Biochemist: What is the target, and where does the binder sit?

Structural biologist: It is a Gnk2-homologous domain of Arabidopsis thaliana putative cysteine-rich receptor-like protein kinase 39. A 93-residue minibinder lies against its beta sheet and nearby loops. All structures and effects of edits here come from computer predictions, not measurements.

Biochemist: The target sequence is: VGCTGSFFNGNSSYAQNRRDLFSTLPNKVVTNGGFYNSSLGKSPNIVHAVALCGRGYEQQACIRCVDSAIQGILTTTSCLNRVDSFTWDKDEEDNVSCLVSTSNHST

The starting binder is: RSRFPAFAIPFKDFIVFLSFNEKTGVLYILVLFSDNSYIYEEIQVPESLRREIVRIFRRVLGNSEQVNLDVDNKEKRELAEKLLEDIEKLVGL

Modelled complex:
């Protein structure tokens, strides 16, 4: 997990918006053909999220990869509650890669 | 499960994510633009370039598996931007 930017409070609207977006990403990335971006909330608490699976992904492997990447962002202590967070994961057993990214910035 | 070595390079109007699979020689690139458009490529790099790419990733990442490059290390950022220039030449972007 890589991160930068400001910290947000775990009880903030940003935190709630991020959790809500994260819950949708695993299924949405697959139903959107391997790439999905979405936003939730209003400035200054808007969250922008992206999910991507590598080419040739199997559907359930992509879902598992994205879910695992989200858990990595939520549990990596050096990146807890940082507004700009990403991870690029792989699962060699499933032969899949995925990226999850969140930010407060549209630009 | 394991994380790819990866880093992000933020620019004014876009962000570039790079990851490299040393085992397969595949370079992954995602460019996200502020208008929600994107470019995604999986590039098989020539064998002659694999060591150079691994060397750059190791210097950029240091002890981390993944890094978002902010303004805090100009040397790492310069290395990352040089890799982008080499990738653009390789793929004609």
């Amino acid at each position: 997990v890589g991160c930068t930017g400001s910290f947000f409070n775990g009880n903030s609207s940003y935190a709630q918006n991020r959790r809500d977006l994260f819950s949708t990403l695993p299924n949405k990335v697959v139903t959107n053909g391997g790439f999905y971006n979405s936003s939730l909330g209003k400035s200054p608490n808007i969250v922008h999220a992206v999910a991507l699976c590598g080419r040739g992904y199997e559907q359930q492997a992509c879902i598992r990869c994205v879910d695992s990447a989200i858990q990595g962002i939520l549990t990596t202590t050096s990146c807890l509650n940082r507004v700009d967070s990403f991870t690029w994961d792989k699962d060699e057993e499933d032969n899949v890669s995925c990226l999850v990214s969140t930010s407060n910035h549209s630009t | 499960r394991s994380r790819f070595p990866a880093f992000a390079i933020p620019f004014k109007d876009f962000i570039v994510f790079l990851s490299f699979n040393e085992k397969t020689g595949v370079l992954y690139i995602l460019v996200l633009f502020s208008d929600n458009s994107y470019i995604y490529e999986e590039i098989q790099v020539p064998e002659s370039l694999r060591r150079e790419i691994v060397r750059i990733f190791r210097r950029v990442l240091g002890n981390s598996e993944q890094v978002n490059l902010d303004v805090d290390n100009k040397e790492k950022r310069e290395l990352a931007e040089k890799l982008l220039e080499d990738i653009e030449k390789l793929v004609g972007l």

What happens with serine in place of Arg3, alanine in place of Ser19 and histidine in place of Gln66 in the binder?

Structural biologist: This mutant outperforms the start in silico and becomes the current lead. Ser3 gives up a salt bridge to target Asp89, Ala19 still touches target Trp88, and His66 trades hydrogen bonds with target Thr87 and Trp88 for one to Val1. Alanine may suit the tryptophan ring better than polar serine, but its effect is not isolated.

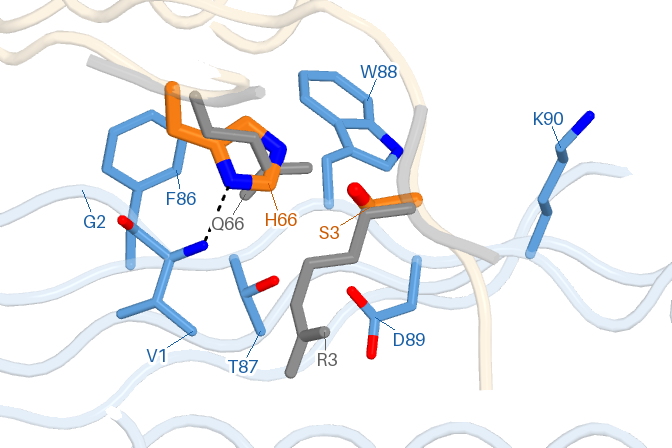
Histidine in place of Gln66 and serine in place of Arg3 near target Val1, Thr87 and Asp89, with old side chains gray, new ones orange and target residues blue. The close-ups each come from a single predicted structure, whose polar contacts are dashed; the text counts only contacts that most of the models share.

Biochemist: And proline in place of Phe4?

Structural biologist: It scores far below the current lead. The backbone hydrogen bond joining the binder's first strand to target Trp88 disappears. Proline has no amide hydrogen and fits strands poorly, which probably explains the drop.

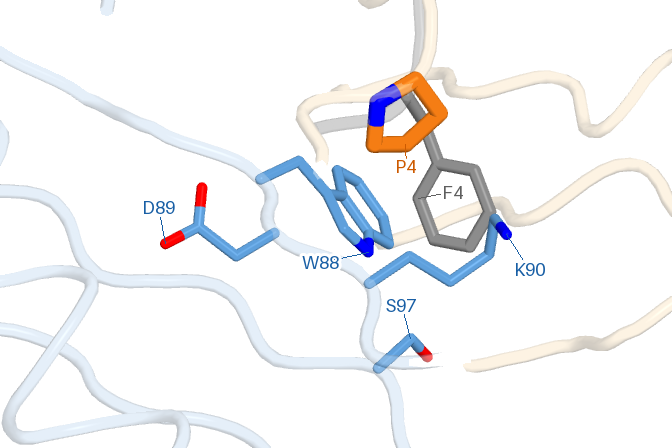
Proline in place of Phe4, beside target Trp88 and Lys90.

Biochemist: Tryptophan in place of Tyr28?

Structural biologist: That is predicted to be deleterious. The larger ring still meets target Trp88 and reaches Ser97, but binder Phe4 stops resting against that tryptophan, perhaps through crowding.

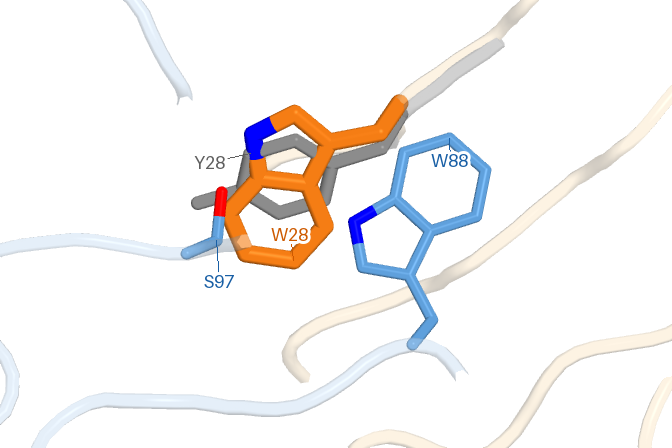
Tryptophan in place of Tyr28, beside target Trp88 and Ser97.

Biochemist: What about glutamine back in place of His66?

Structural biologist: It scores slightly above the current lead and is carried forward. Glutamine's amide regains hydrogen bonds to target Thr87 and the Trp88 backbone, a plausible source of the small gain.

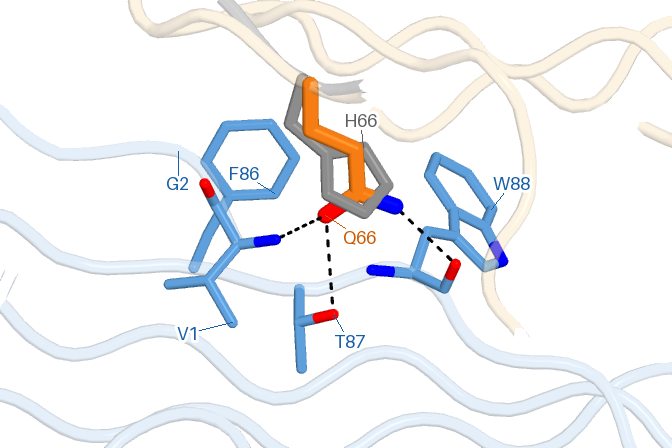
Glutamine in place of His66, near target Val1, Thr87 and Trp88.

Biochemist: Proline in place of Phe4, glutamate in place of Lys12 and proline in place of Ser34?

Structural biologist: The mutant underperforms by a wide margin in silico. Loop positions 12 and 34 only graze the target beforehand, whereas Pro4 again loses the backbone bond to target Trp88. Given its effect alone, Pro4 is the likely cause.

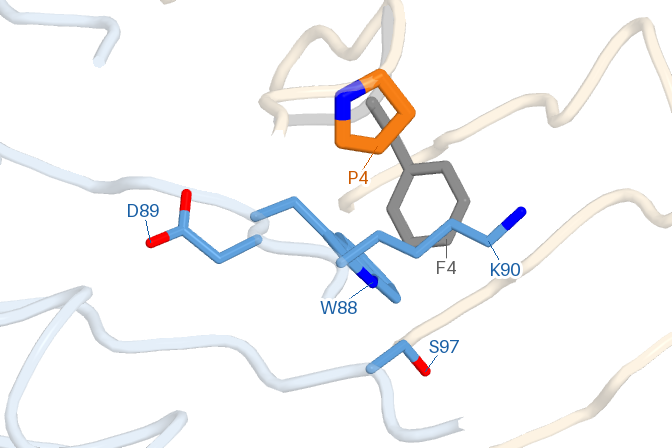
Proline in place of Phe4, near target Trp88 and Asp89.

Biochemist: Serine in place of Ala6?

Structural biologist: It scores below the current lead. This second-strand residue shifts its contact from target Phe86 to Trp88. A hydroxyl may be costly to bury among those aromatic rings.

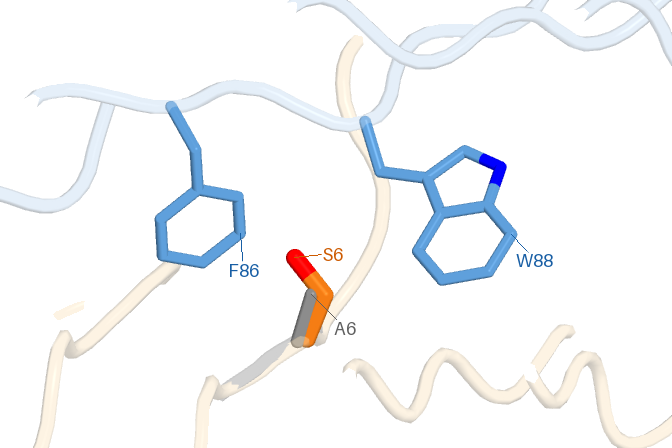
Serine in place of Ala6, with target Phe86 and Trp88.

Biochemist: How about proline in place of Glu22, tyrosine in place of Leu30 and histidine in place of Gln66?

Structural biologist: Together they are predicted to be deleterious. Position 22 has no lasting target contact. Tyr30 reaches further, to target Phe35, Val50 and Leu52, while His66 loses hydrogen bonds to target Val1 and Thr87. Broader contact need not help, though the blame cannot be divided.

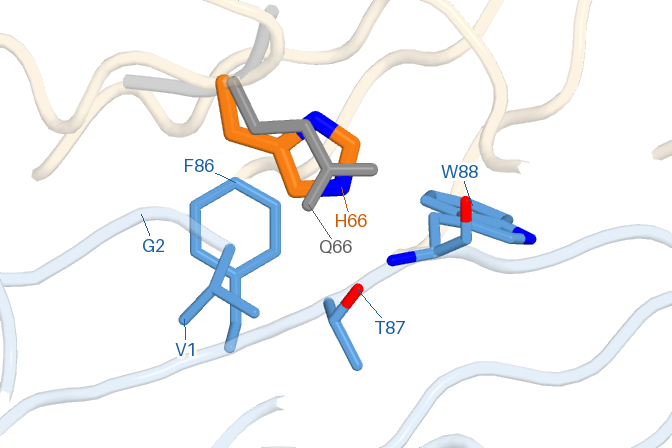
Histidine in place of Gln66, near target Val1, Phe86 and Thr87.

Biochemist: Tyrosine in place of Lys12, leucine in place of Asn36 and tyrosine in place of Glu42?

Structural biologist: This mutant scores far below the current lead. Tyr12 stays peripheral and Leu36 keeps its backbone bond to target Asn37, but Tyr42 loses glutamate's hydrogen bond to the target Arg55 backbone. That loss may matter, although it is not tested alone.

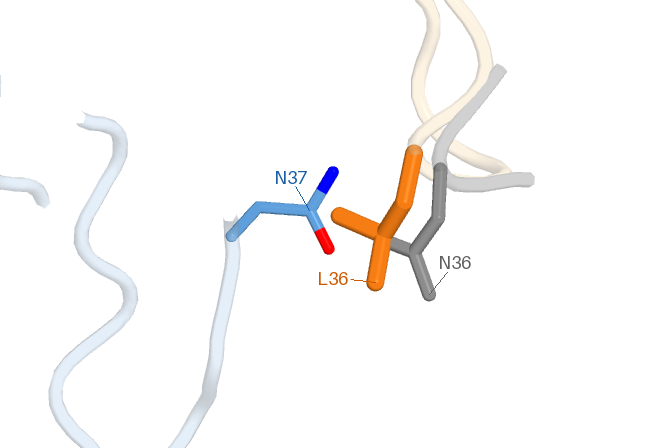
Leucine in place of Asn36, beside target Asn37.

Biochemist: Methionine in place of Ser3, leucine in place of Phe4 and arginine in place of Pro10?

Structural biologist: The combination is predicted to be beneficial and becomes the current lead. Met3 touches target Val1 instead of Asp89, and Arg10 makes a new contact with target His105. Unlike proline, Leu4 preserves the backbone bond to target Trp88, so an aromatic ring seems dispensable at position 4. Any of these edits could supply the gain.

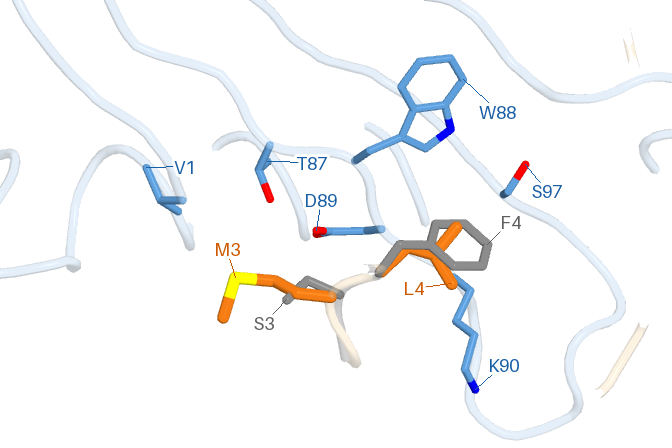
Leucine in place of Phe4 and methionine in place of Ser3, near target Val1, Trp88 and Lys90.

Biochemist: Proline in place of Arg1, glycine in place of Tyr38 and lysine in place of Glu81?

Structural biologist: They are predicted to be neutral, so the current lead stays. Pro1 loses the salt bridge to target Asp89, Gly38 no longer reaches target Phe35, and helical position 81 lies off the interface. The contacts do not explain why those losses are tolerated.

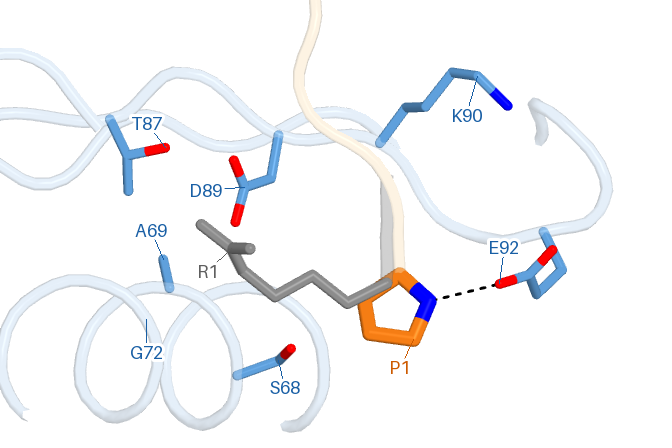
Proline in place of Arg1, near target Ser68, Thr87 and Asp89.

Biochemist: Asparagine in place of Arg1, glycine in place of Asn36 and isoleucine in place of Asn68?

Structural biologist: This mutant probably underperforms in silico. Asn1 loses the salt bridge to target Asp89, Gly36 gains a backbone bond to target Asn37, and Ile68 exchanges a hydrogen bond to target Cys3 for wider packing. No single cause stands out.

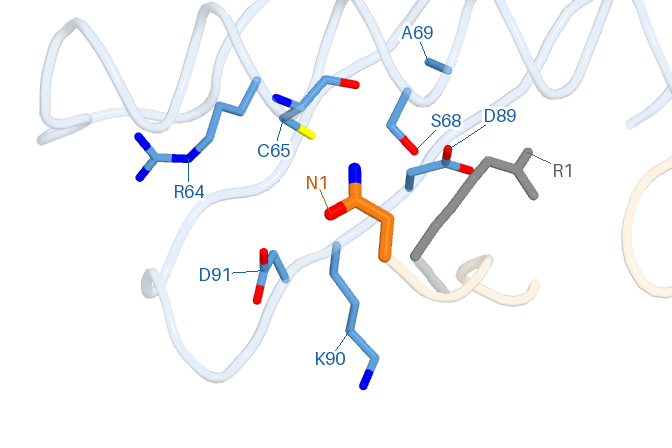
Asparagine in place of Arg1, near target Cys65, Ser68 and Asp89.

Biochemist: And asparagine in place of Arg1 with lysine in place of both Ser2 and Arg10?

Structural biologist: That scores below the current lead. Asn1 replaces the salt bridge to target Asp89 with a hydrogen bond, Lys2 keeps the backbone pairing with target Lys90, and Lys10 hydrogen-bonds to target His105. Binder Asn68 loses its bond to target Cys3, but the reason for the drop is unclear.

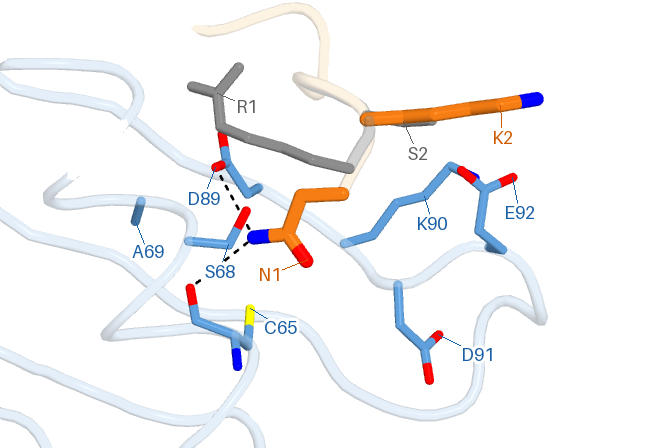
Asparagine in place of Arg1 and lysine in place of Ser2, near target Ser68, Asp89 and Lys90.

Biochemist: What does histidine in place of Gln66 do alone here?

Structural biologist: It scores about level with the current lead, which keeps glutamine. This time histidine retains the hydrogen bonds to target Thr87 and Trp88, which may be why its earlier slight disadvantage vanishes.

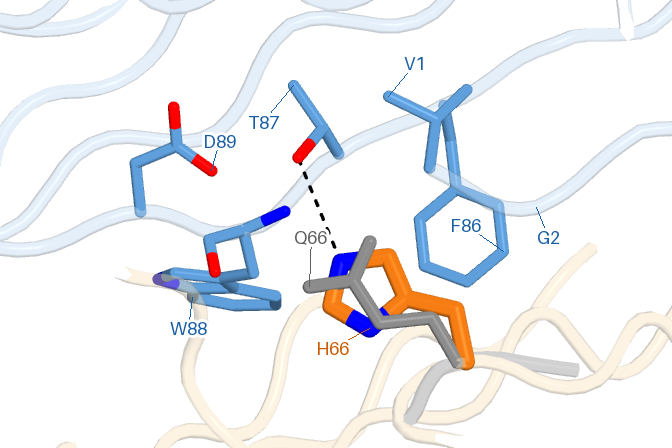
Histidine in place of Gln66, beside target Val1, Thr87 and Trp88.

Biochemist: Phenylalanine in place of Ser2?

Structural biologist: The edit is predicted to be neutral. The ring adds contact with target Glu92, and the pairing with target Lys90 persists, suggesting this position works mainly through its backbone.

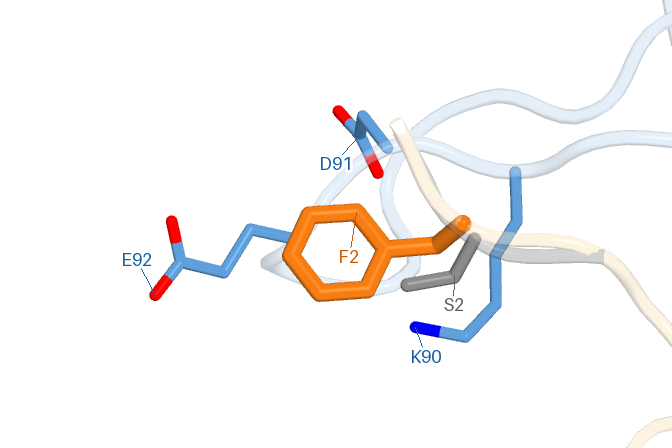
Phenylalanine in place of Ser2, beside target Lys90 and Glu92.

Biochemist: Arginine in place of Ala8, glutamine in place of Leu32 and glycine in place of Asn36?

Structural biologist: In silico, the mutant roughly ties with the current lead. Arg8 stays against target Phe86 and adds a hydrogen bond to Ser101, while Gly36 bonds to target Asn37. Gln32 largely loses leucine's hydrophobic contact with target Phe35 and Val50, so gains and losses may cancel.

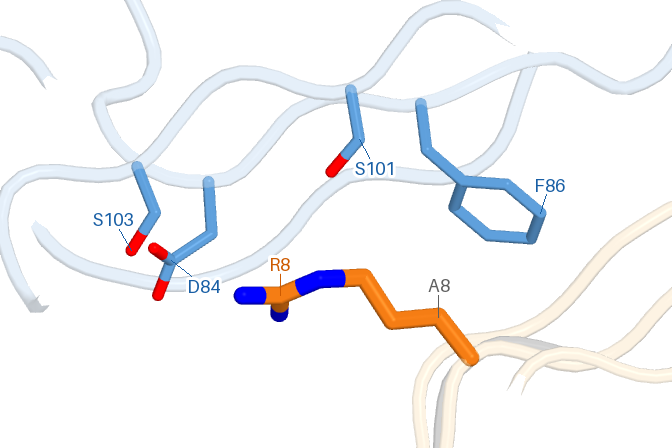
Arginine in place of Ala8, near target Asp84, Phe86 and Ser101.

Biochemist: Leucine in place of Phe17?

Structural biologist: The prediction is neutral. Leucine no longer reaches target Leu99 or Ser101 but still covers Phe86 and Trp88, which may be the main job of this third-strand position.

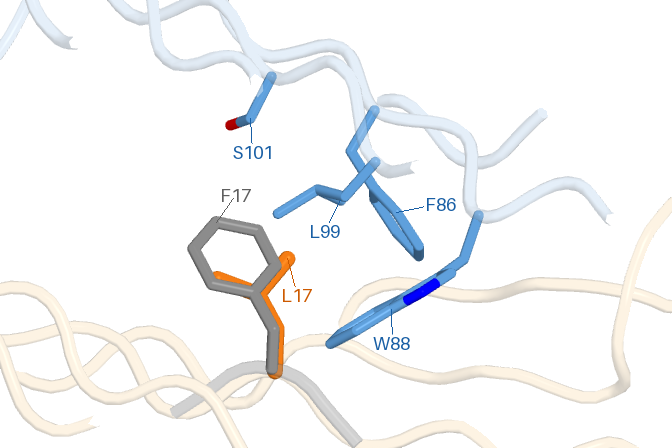
Leucine in place of Phe17, with target Phe86, Trp88, Leu99 and Ser101.

Biochemist: Serine in place of Arg1, lysine in place of Arg10 and isoleucine in place of Asn68?

Structural biologist: It scores about the same as the current lead and is not kept. Ser1 loses the salt bridge to target Asp89, while Lys10 forms one with target Asp84, possibly compensating. Ile68 again swaps its bond to target Cys3 for broader nonpolar contact.

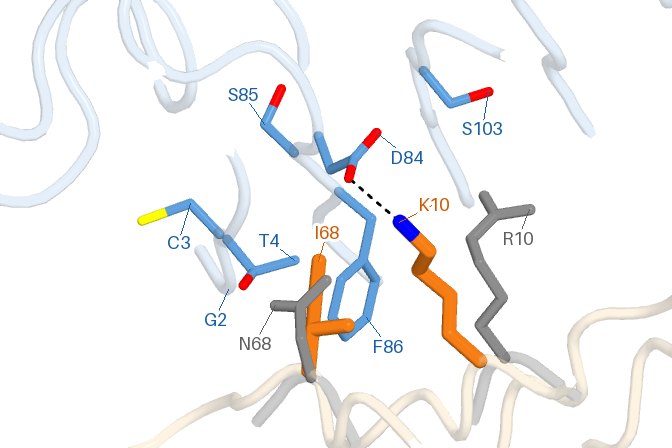
Isoleucine in place of Asn68 and lysine in place of Arg10, near target Cys3, Asp84 and Phe86.

Biochemist: Which design ranks highest overall?

Structural biologist: The one carrying Met3, Leu4, Arg10 and Ala19. It scores far above the start, and its interface is predicted with confidence: RSMLPAFAIRFKDFIVFLAFNEKTGVLYILVLFSDNSYIYEEIQVPESLRREIVRIFRRVLGNSEQVNLDVDNKEKRELAEKLLEDIEKLVGL

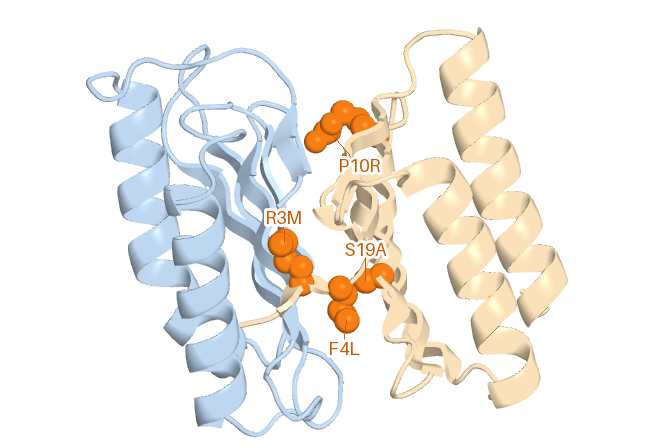
The whole final complex, with the target pale blue, the binder pale orange and side chains that differ from the start as orange spheres.

Biochemist: So what does this target want from a binder?

Structural biologist: The predictions favor a strand whose backbone pairs with target Lys90 and Trp88 through binder positions 2 and 4. They also favor nonpolar cover for target Phe86 and Trp88, with alanine at binder positions 6 and 19, phenylalanine or leucine at 17, and tyrosine at 28. In the best design, binder Leu30, Leu32 and Tyr40 extend that cover over target Phe35, Val50 and Leu52.

Around this patch, they favor a side chain at 66 that hydrogen-bonds to target Thr87 and Trp88 and, less certainly, glutamate at 42 against target Arg55. They argue most strongly against proline at 4, and also against serine at 6 and tryptophan at 28.